Scientist: Which surface of this gammaproteobacterial peptidase does the minibinder cover?

The target: MPTEAQVIAAARCWVEQVVLKHNFCPFAHKPVRNNALRYVVSQAGDTDRLVQDLIDELLLLRDADHGRTATTLLVTPDCLREFDAYNRFLDLVDVLIAQFNLQGVIQVASFHPDYQFADLDPDDVRNYTNRTPFPMFHLILEADIERARADYPDVGRIPEDNMRLLQRLGLEAARRQLAACRDAPGEA

The starting binder: MKTKEEILQEVVEELLDHYENPEKMLRERIEFQGMPKFAPKLPPTTEEQFLELVATMLRVLGKVWD

Predicted complex (target, then binder):
């Protein structure tokens, strides 16, 4: 079992060495630069505890001073290791967003070590836009997404641009980048 | 103010809609998700898996209301 410090190091490596390096998420640079990206490791070993942790993080982000915490990356190393189970859990995420009146307030983006897009084979390099060292949920304020859409004429092309970058990089290089993050030293 | 019964009904109805209409949910996630707009592959969900999702929400939300 990896330590919390090792899990955070892997997630931070993925953010800095994959997401920022390839510009997969253009609005991630500012929260990272300003130390406003909250990394959270859920110690949940079952779905009930994970739902409780997710509720807590959703409400915390809703109520936070967004100069201090602009966005949250909730990492779940001890459950949802199978992608199918992770995807079924996304149905619970939808229920939580509705039950806590977070529609239009917070969006949850999904990431998983074995992430597979609906129309792609599992070994397609384009899946690596969303593959991570551990299962993760990215909690994003909808106001930030609206601002990005208003300010960037290219925001609608980001998913395709990311996939084209990965196709140029190649599957083996994408695998190596991700594996390097799994092996990152666990220093806080 | 929603009663516990109203919350349960809403939770079950939403989860049942996901279970019965996976293609609709895929379309809605593609259109609703901000960046990126692509949806993950949706696995087949068995009845047992669906019922466990319902049970999870009942247990967790039941604790919130107690």
């Amino acid at each position: 079992m990896p330590t919390e410090a090792q899990v955070i190091a892997a997630a931070r490596c993925w953010v800095e060495q994959v997401v920022l390096k390839h510009n997969f998420c253009p609005f991630a640079h500012k929260p990272v630069r300003n130390n406003a990206l909250r990394y959270v490791v859920s110690q949940a070993g079952d779905t009930d505890r994970l739902v409780q942790d997710l509720i807590d993080e959703l409400l915390l982000l809703r109520d936070a001073d967004h100069g201090r915490t602009a966005t949250t990356l909730l990492v779940t190393p001890d459950c949802l290791r199978e992608f199918d189970a992770y995807n079924r859990f996304l149905d619970l995420v939808d229920v939580l967003i509705a039950q806590f009146n977070l529609q239009g307030v917070i969006q949850v983006a999904s990431f998983h070590p074995d992430y597979q897009f609906a129309d792609l084979d599992p070994d397609d390099v384009r899946n690596y836009t969303n593959r991570t060292p551990f299962p993760m949920f990215h909690l994003i304020l909808e106001a930030d997404i609206e601002r990005a859409r208003a300010d960037y004429p290219d925001v609608g092309r980001i998913p395709e641009d990311n996939m084209r970058l990965l196709q140029r990089l190649g599957l083996e290089a994408a695998r190596r980048q991700l594996a390097a993050c799994r092996d990152a030293p666990g220093e806080a | 103010m929603k009663t516990k019964e109203e919350i349960l009904q809403e939770v079950v109805e939403e989860l049942l809609d996901h279970y019965e209409n996976p293609e609709k949910m895929l379309r809605e996630r593609i259109e609703f998700q901000g960046m990126p707009k692509f949806a993950p592959k949706l696995p087949p969900t068995t009845e047992e898996q669906f019922l466990e999702l319902v049970a999870t929400m009942l247990r967790v939300l039941g604790k919130v209301w107690d």

Colleague: Mostly a helical face, with hydrophobic side chains bordered by charged ones, plus neighbouring loops. All structures and binding outcomes here are computed, not measured.

Scientist: The start is our incumbent. What about p.Met35Glu + p.Gln49Asp? Binder loop residue Met35 rests on target Val155, and Gln49, in helix 3, on target Arg88.

Colleague: Predicted binding is essentially unchanged, so the incumbent stays. Asp49 forms a salt bridge with Arg88, while Glu35 only grazes target Gly156. A gain and a loss may cancel.

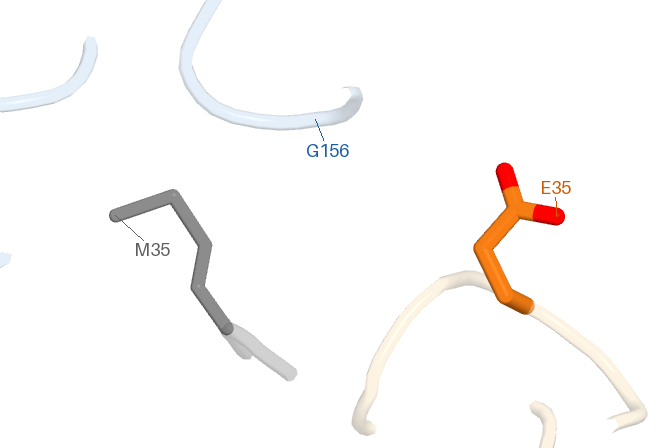
The p.Met35Glu change near target Gly156, old binder overlaid on the new pose, with the old side chain gray, the new orange and the target blue. Each close-up shows one of several predicted models, with close polar atoms joined by dashes; the text counts only contacts that most of the models share.

Scientist: And p.Ile7Val + p.Met35Ser? Ile7, in helix 1, skims target Gln99.

Colleague: Again predicted binding holds level, and neither change is kept. Val7 settles against Gln99 and Ser35 has no lasting partner, suggesting the methionine is dispensable.

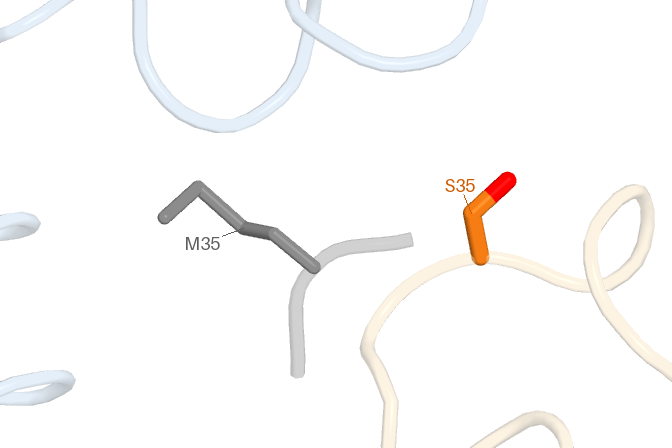
The p.Met35Ser change, old binder overlaid on the new pose.

Scientist: In helix 2, Leu26 brushes target Ala118, while Arg29 lies on target Leu90 and pairs with Asp91 and Asp94. How does p.Leu26Glu + p.Arg29Leu fare?

Colleague: Predicted binding is far weaker. Neither replacement holds a contact. Leucine cannot pair with aspartates, so the lost salt bridges are the likely cause, though Glu26 may contribute.

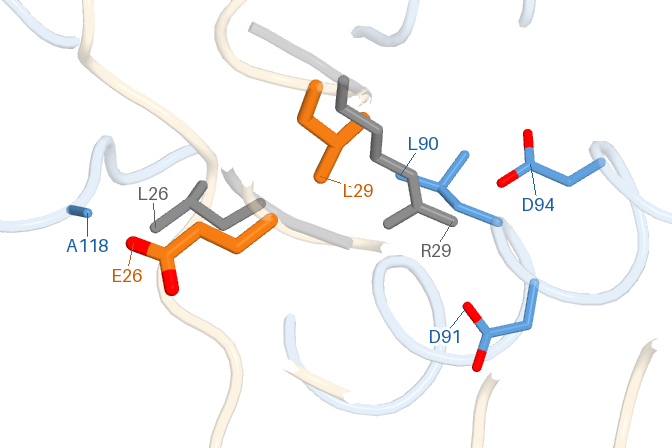
The p.Leu26Glu + p.Arg29Leu changes with target Leu90, Asp91, Asp94 and Ala118.

Scientist: What of p.Glu14Tyr + p.Arg29Ala? Glu14, in helix 1, touches target Val95, close to the like-charged Asp94.

Colleague: This gives much weaker predicted binding, with no reliable placement from which to read contacts. Removing the arginine is again a plausible cause.

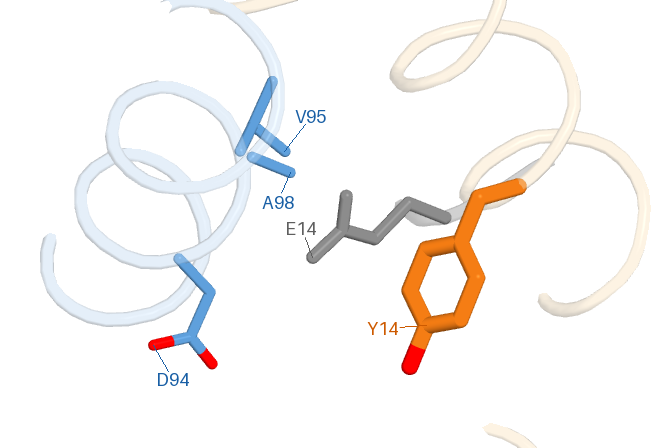
The p.Glu14Tyr change, overlaid on the incumbent's pose, with target Asp94, Val95 and Ala98.

Scientist: And p.Arg29Leu + p.Pro40Asn? The binder's loop sets Pro40 against target Tyr115.

Colleague: Predicted binding weakens sharply, and the binding geometry is uncertain. Besides losing a positive charge, this candidate may lose the rigidity proline gives the loop.

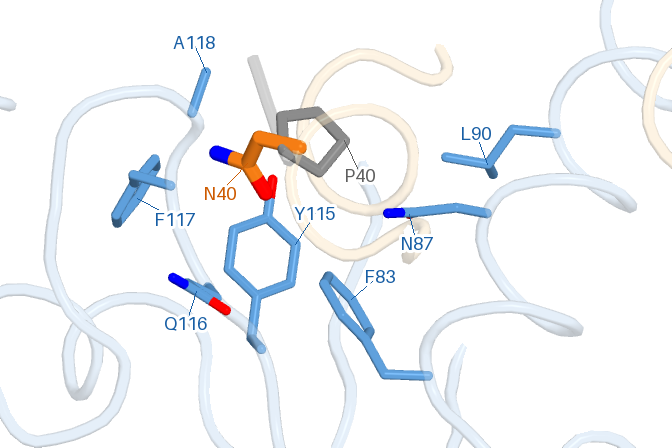
The p.Pro40Asn change, overlaid on the incumbent's pose, near target Asn87 and Tyr115 through Ala118.

Scientist: How about p.Arg29Asn + p.Gln33Trp? Gln33, in helix 2, lightly touches target Gln107, Val108 and Arg149.

Colleague: Binding is predicted to be weaker. Trp33 merely grazes Gln107, and Asn29 has no stable contact, probably because a short, neutral side chain cannot bridge the aspartates.

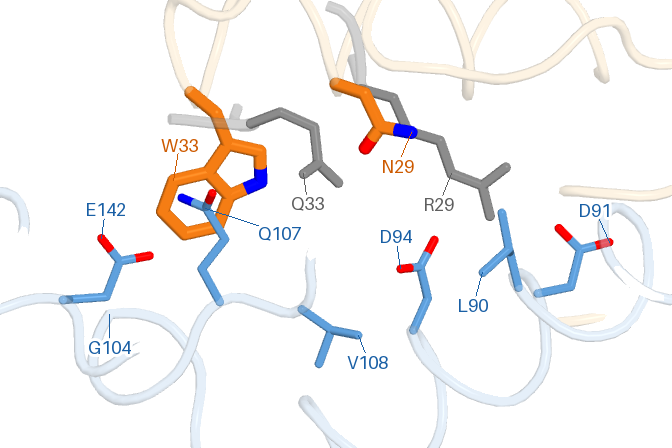
The p.Arg29Asn + p.Gln33Trp changes with target Asp91, Asp94, Gln107 and Val108.

Scientist: Glu10, in helix 1, hydrogen-bonds to target Gln99. What does p.Glu10Thr + p.Gln33Val do?

Colleague: It weakens predicted binding. Thr10 loses that bond, perhaps for lack of reach, and Val33 hardly meets target Gln107. Either could be responsible.

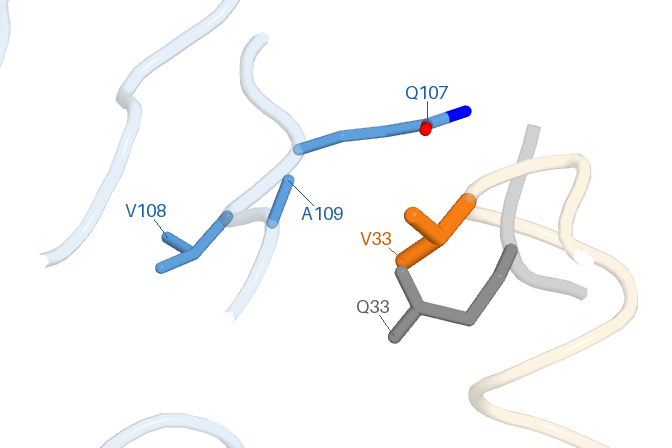
The p.Gln33Val change with target Gln107, Val108 and Ala109.

Scientist: And p.Glu14Gln + p.Ala39Leu? Glu14 neighbours target Asp94, and loop residue Ala39 shares a backbone hydrogen bond with target Ala118.

Colleague: Predicted binding is stronger, making this the incumbent. Gln14 still touches target Val95, and Leu39 keeps the backbone bond. Binder Gln33 gains a hydrogen bond to target Val108's backbone, and binder Phe38 reaches target Glu160. Relieved repulsion at Asp94 is a likely reason, though neither change is isolated.

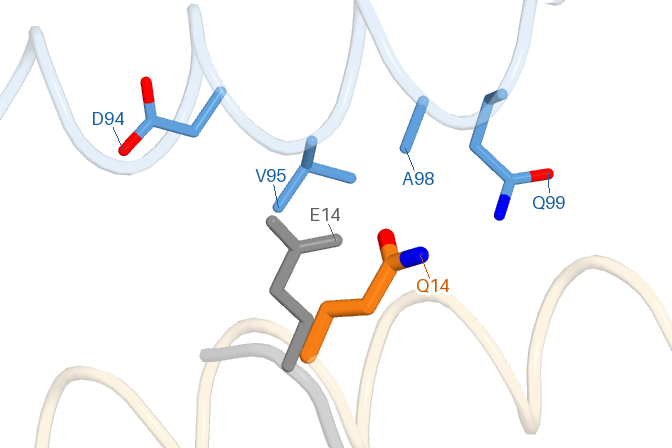
The p.Glu14Gln change with target Asp94, Val95, Ala98 and Gln99.

Scientist: From there, p.Gln33Phe + p.Phe38Asp? Gln33 has that bond, and loop residue Phe38 nestles against target Phe117, Pro159, Glu160 and Met163.

Colleague: Far weaker binding is predicted. Phe33 finds target Phe24, Cys25 and Phe111, but its ring cannot keep the hydrogen bond. Asp38 scarcely touches Phe117, and its charge probably suits that largely hydrophobic patch poorly.

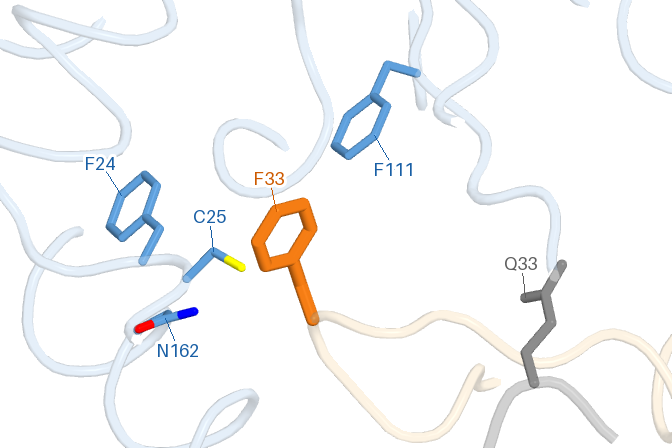
The p.Gln33Phe change, old binder overlaid on the new pose, with target Phe24, Cys25 and Phe111.

Scientist: What about p.Leu15Asn + p.Pro40Ile? Leu15, in helix 1, covers target Asp91, Leu92 and Val95, while Pro40 still meets target Tyr115.

Colleague: Predicted binding is much weaker, and no dependable pose emerges. A polar group on hydrophobic surface, a looser loop, or both could explain it.

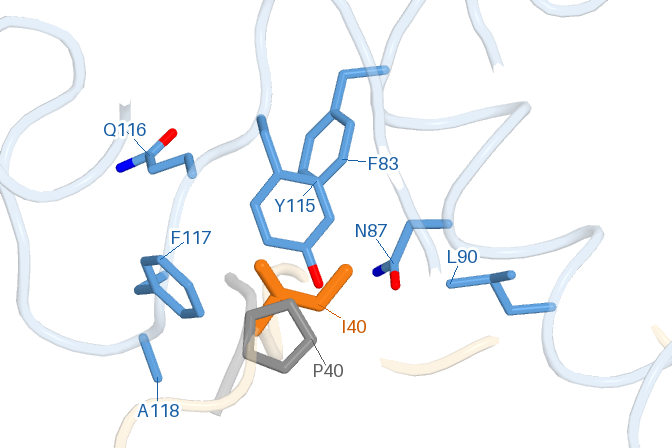
The p.Pro40Ile change near target Asn87 and Tyr115 through Ala118.

Scientist: And p.Pro40Val + p.Val60Tyr? Val60, in helix 3, sits against target Asp48, Val51 and Gln52.

Colleague: That weakens predicted binding greatly. The binder shifts, Val40 leaves target Tyr115, and Tyr60 trades Asp48 for target Ile55. Tyrosine may be too bulky, although all three proline replacements accompany large losses.

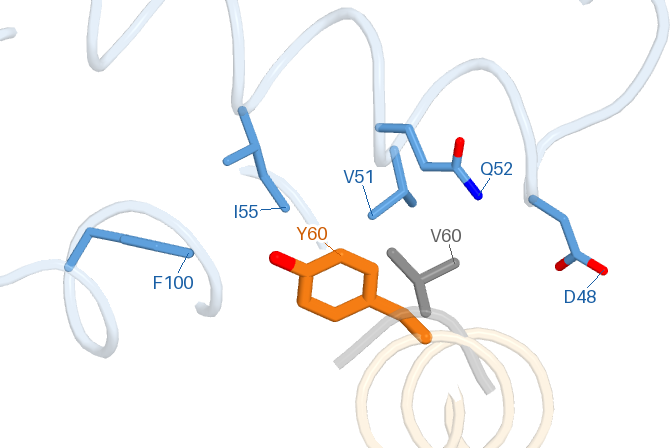
The p.Val60Tyr change with target Asp48, Val51, Gln52 and Ile55.

Scientist: How does p.Gln14Tyr + p.His18Lys compare? In helix 1, Gln14 touches target Val95, while His18 contacts target Asp91 and hydrogen-bonds to Asp94.

Colleague: The prediction is far weaker binding, without a trustworthy pose. Lysine's charge might seem suited to the aspartates, but histidine's shape could matter more. Tyr14 is also suspect, since both candidates carrying it fare badly.

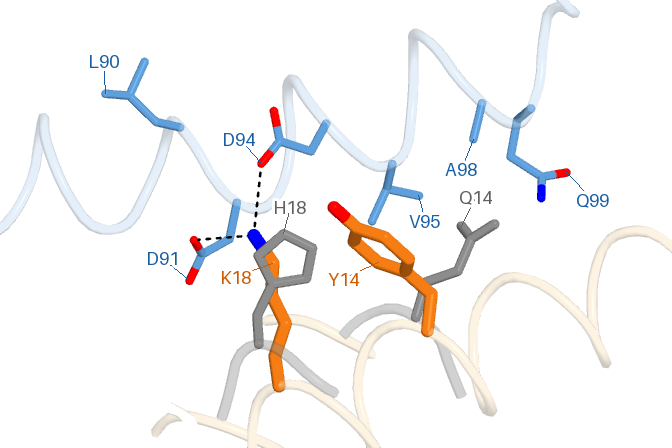
The p.Gln14Tyr + p.His18Lys changes with target Asp91, Asp94 and Val95.

Scientist: What of p.Gln33His + p.Lys37Leu? Gln33 engages target Gln107 and Val108, whereas loop residue Lys37 has no regular partner.

Colleague: Predicted binding comes out weaker. His33 hydrogen-bonds to Gln107 instead of Val108, Leu37 stays unengaged, and binder His18 loses target Asp94. Those altered bonds may account for it.

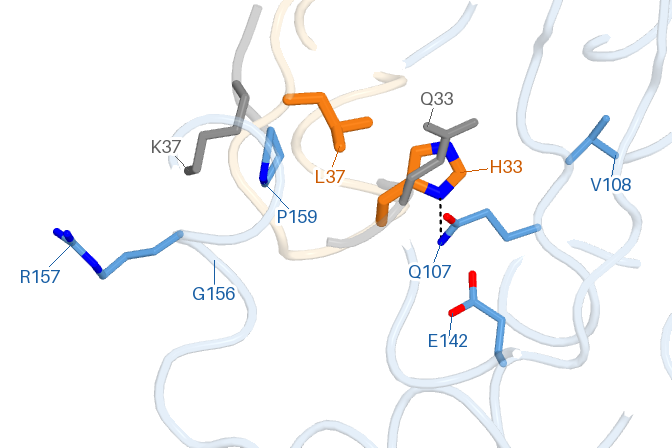
The p.Gln33His + p.Lys37Leu changes with target Gln107, Val108, Arg157 and Pro159.

Scientist: And p.Ile7Arg + p.Lys37Asn, where Ile7 skims target Gln99 and Lys37 is free?

Colleague: Stronger predicted binding makes this the incumbent. Neither new residue gains a contact, so there is no direct explanation. Elsewhere, binder Gln14 and Trp65 engage Gln99 and binder Leu61 meets target Leu96, while some other packing disappears.

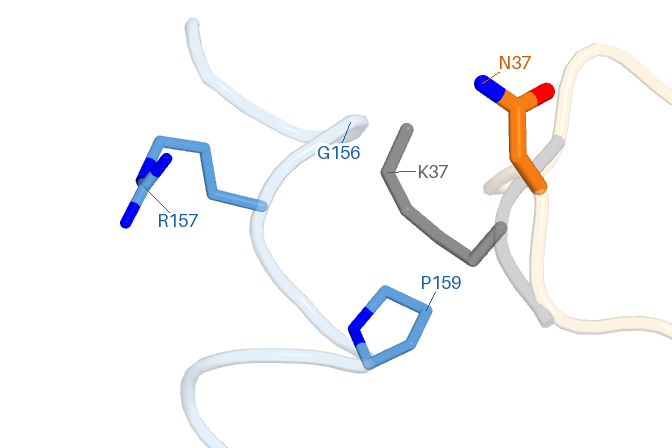
The p.Lys37Asn change with target Gly156, Arg157 and Pro159.

Scientist: What about p.Phe32Arg + p.Pro44Glu? Phe32, in helix 2, leans on target Gln103, and loop residue Pro44 hydrogen-bonds through its backbone to target Arg88.

Colleague: Predicted binding strengthens, and both changes stay. Arg32 forms a salt bridge with target Asp94, while Glu44 preserves the backbone bond. Extra positive charge at the acidic patch plausibly helps, though Glu44's share is unknown.

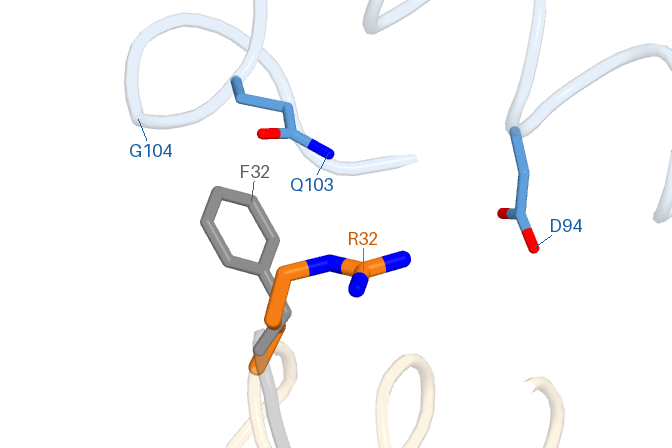
The p.Phe32Arg change with target Asp94, Gln103 and Gly104.

Scientist: Which candidate is best overall?

Colleague: The one carrying p.Ile7Arg + p.Glu14Gln + p.Phe32Arg + p.Lys37Asn + p.Ala39Leu + p.Pro44Glu. Its interface is confidently modelled, and its predicted binding is far stronger than the start's.

Its sequence: MKTKEERLQEVVEQLLDHYENPEKMLRERIERQGMPNFLPKLPETTEEQFLELVATMLRVLGKVWD

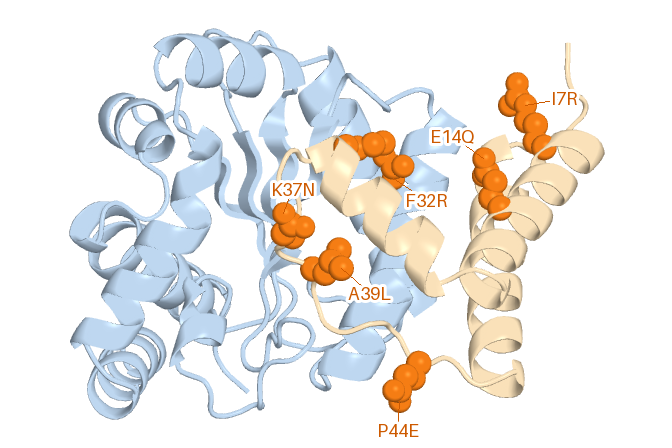
The final complex, target pale blue and binder pale orange, with changed side chains as orange spheres.

Scientist: So what does this target want?

Colleague: The predictions favor meeting target Asp91 and Asp94 with binder Arg29, Arg32 and His18, alongside a neutral Gln14. They favor hydrophobic binder residues Leu15, Leu53, Met57 and Val60 on the helical face, and Phe38 by target Pro159 and Met163. Binder Pro40 appears to brace the loop's backbone bonds, while binder Glu10, Gln33 and Arg59 supply polar partners for target Gln99, Val108 and Asp48, respectively. Binder position 35 looks tolerant.

Because the changes come in pairs, individual assignments remain inferences. Still, the predictions disfavor replacing binder Arg29, Gln33 or Pro40, putting an acid or tyrosine at 14, making 15 or 38 polar, and adding bulk at 60.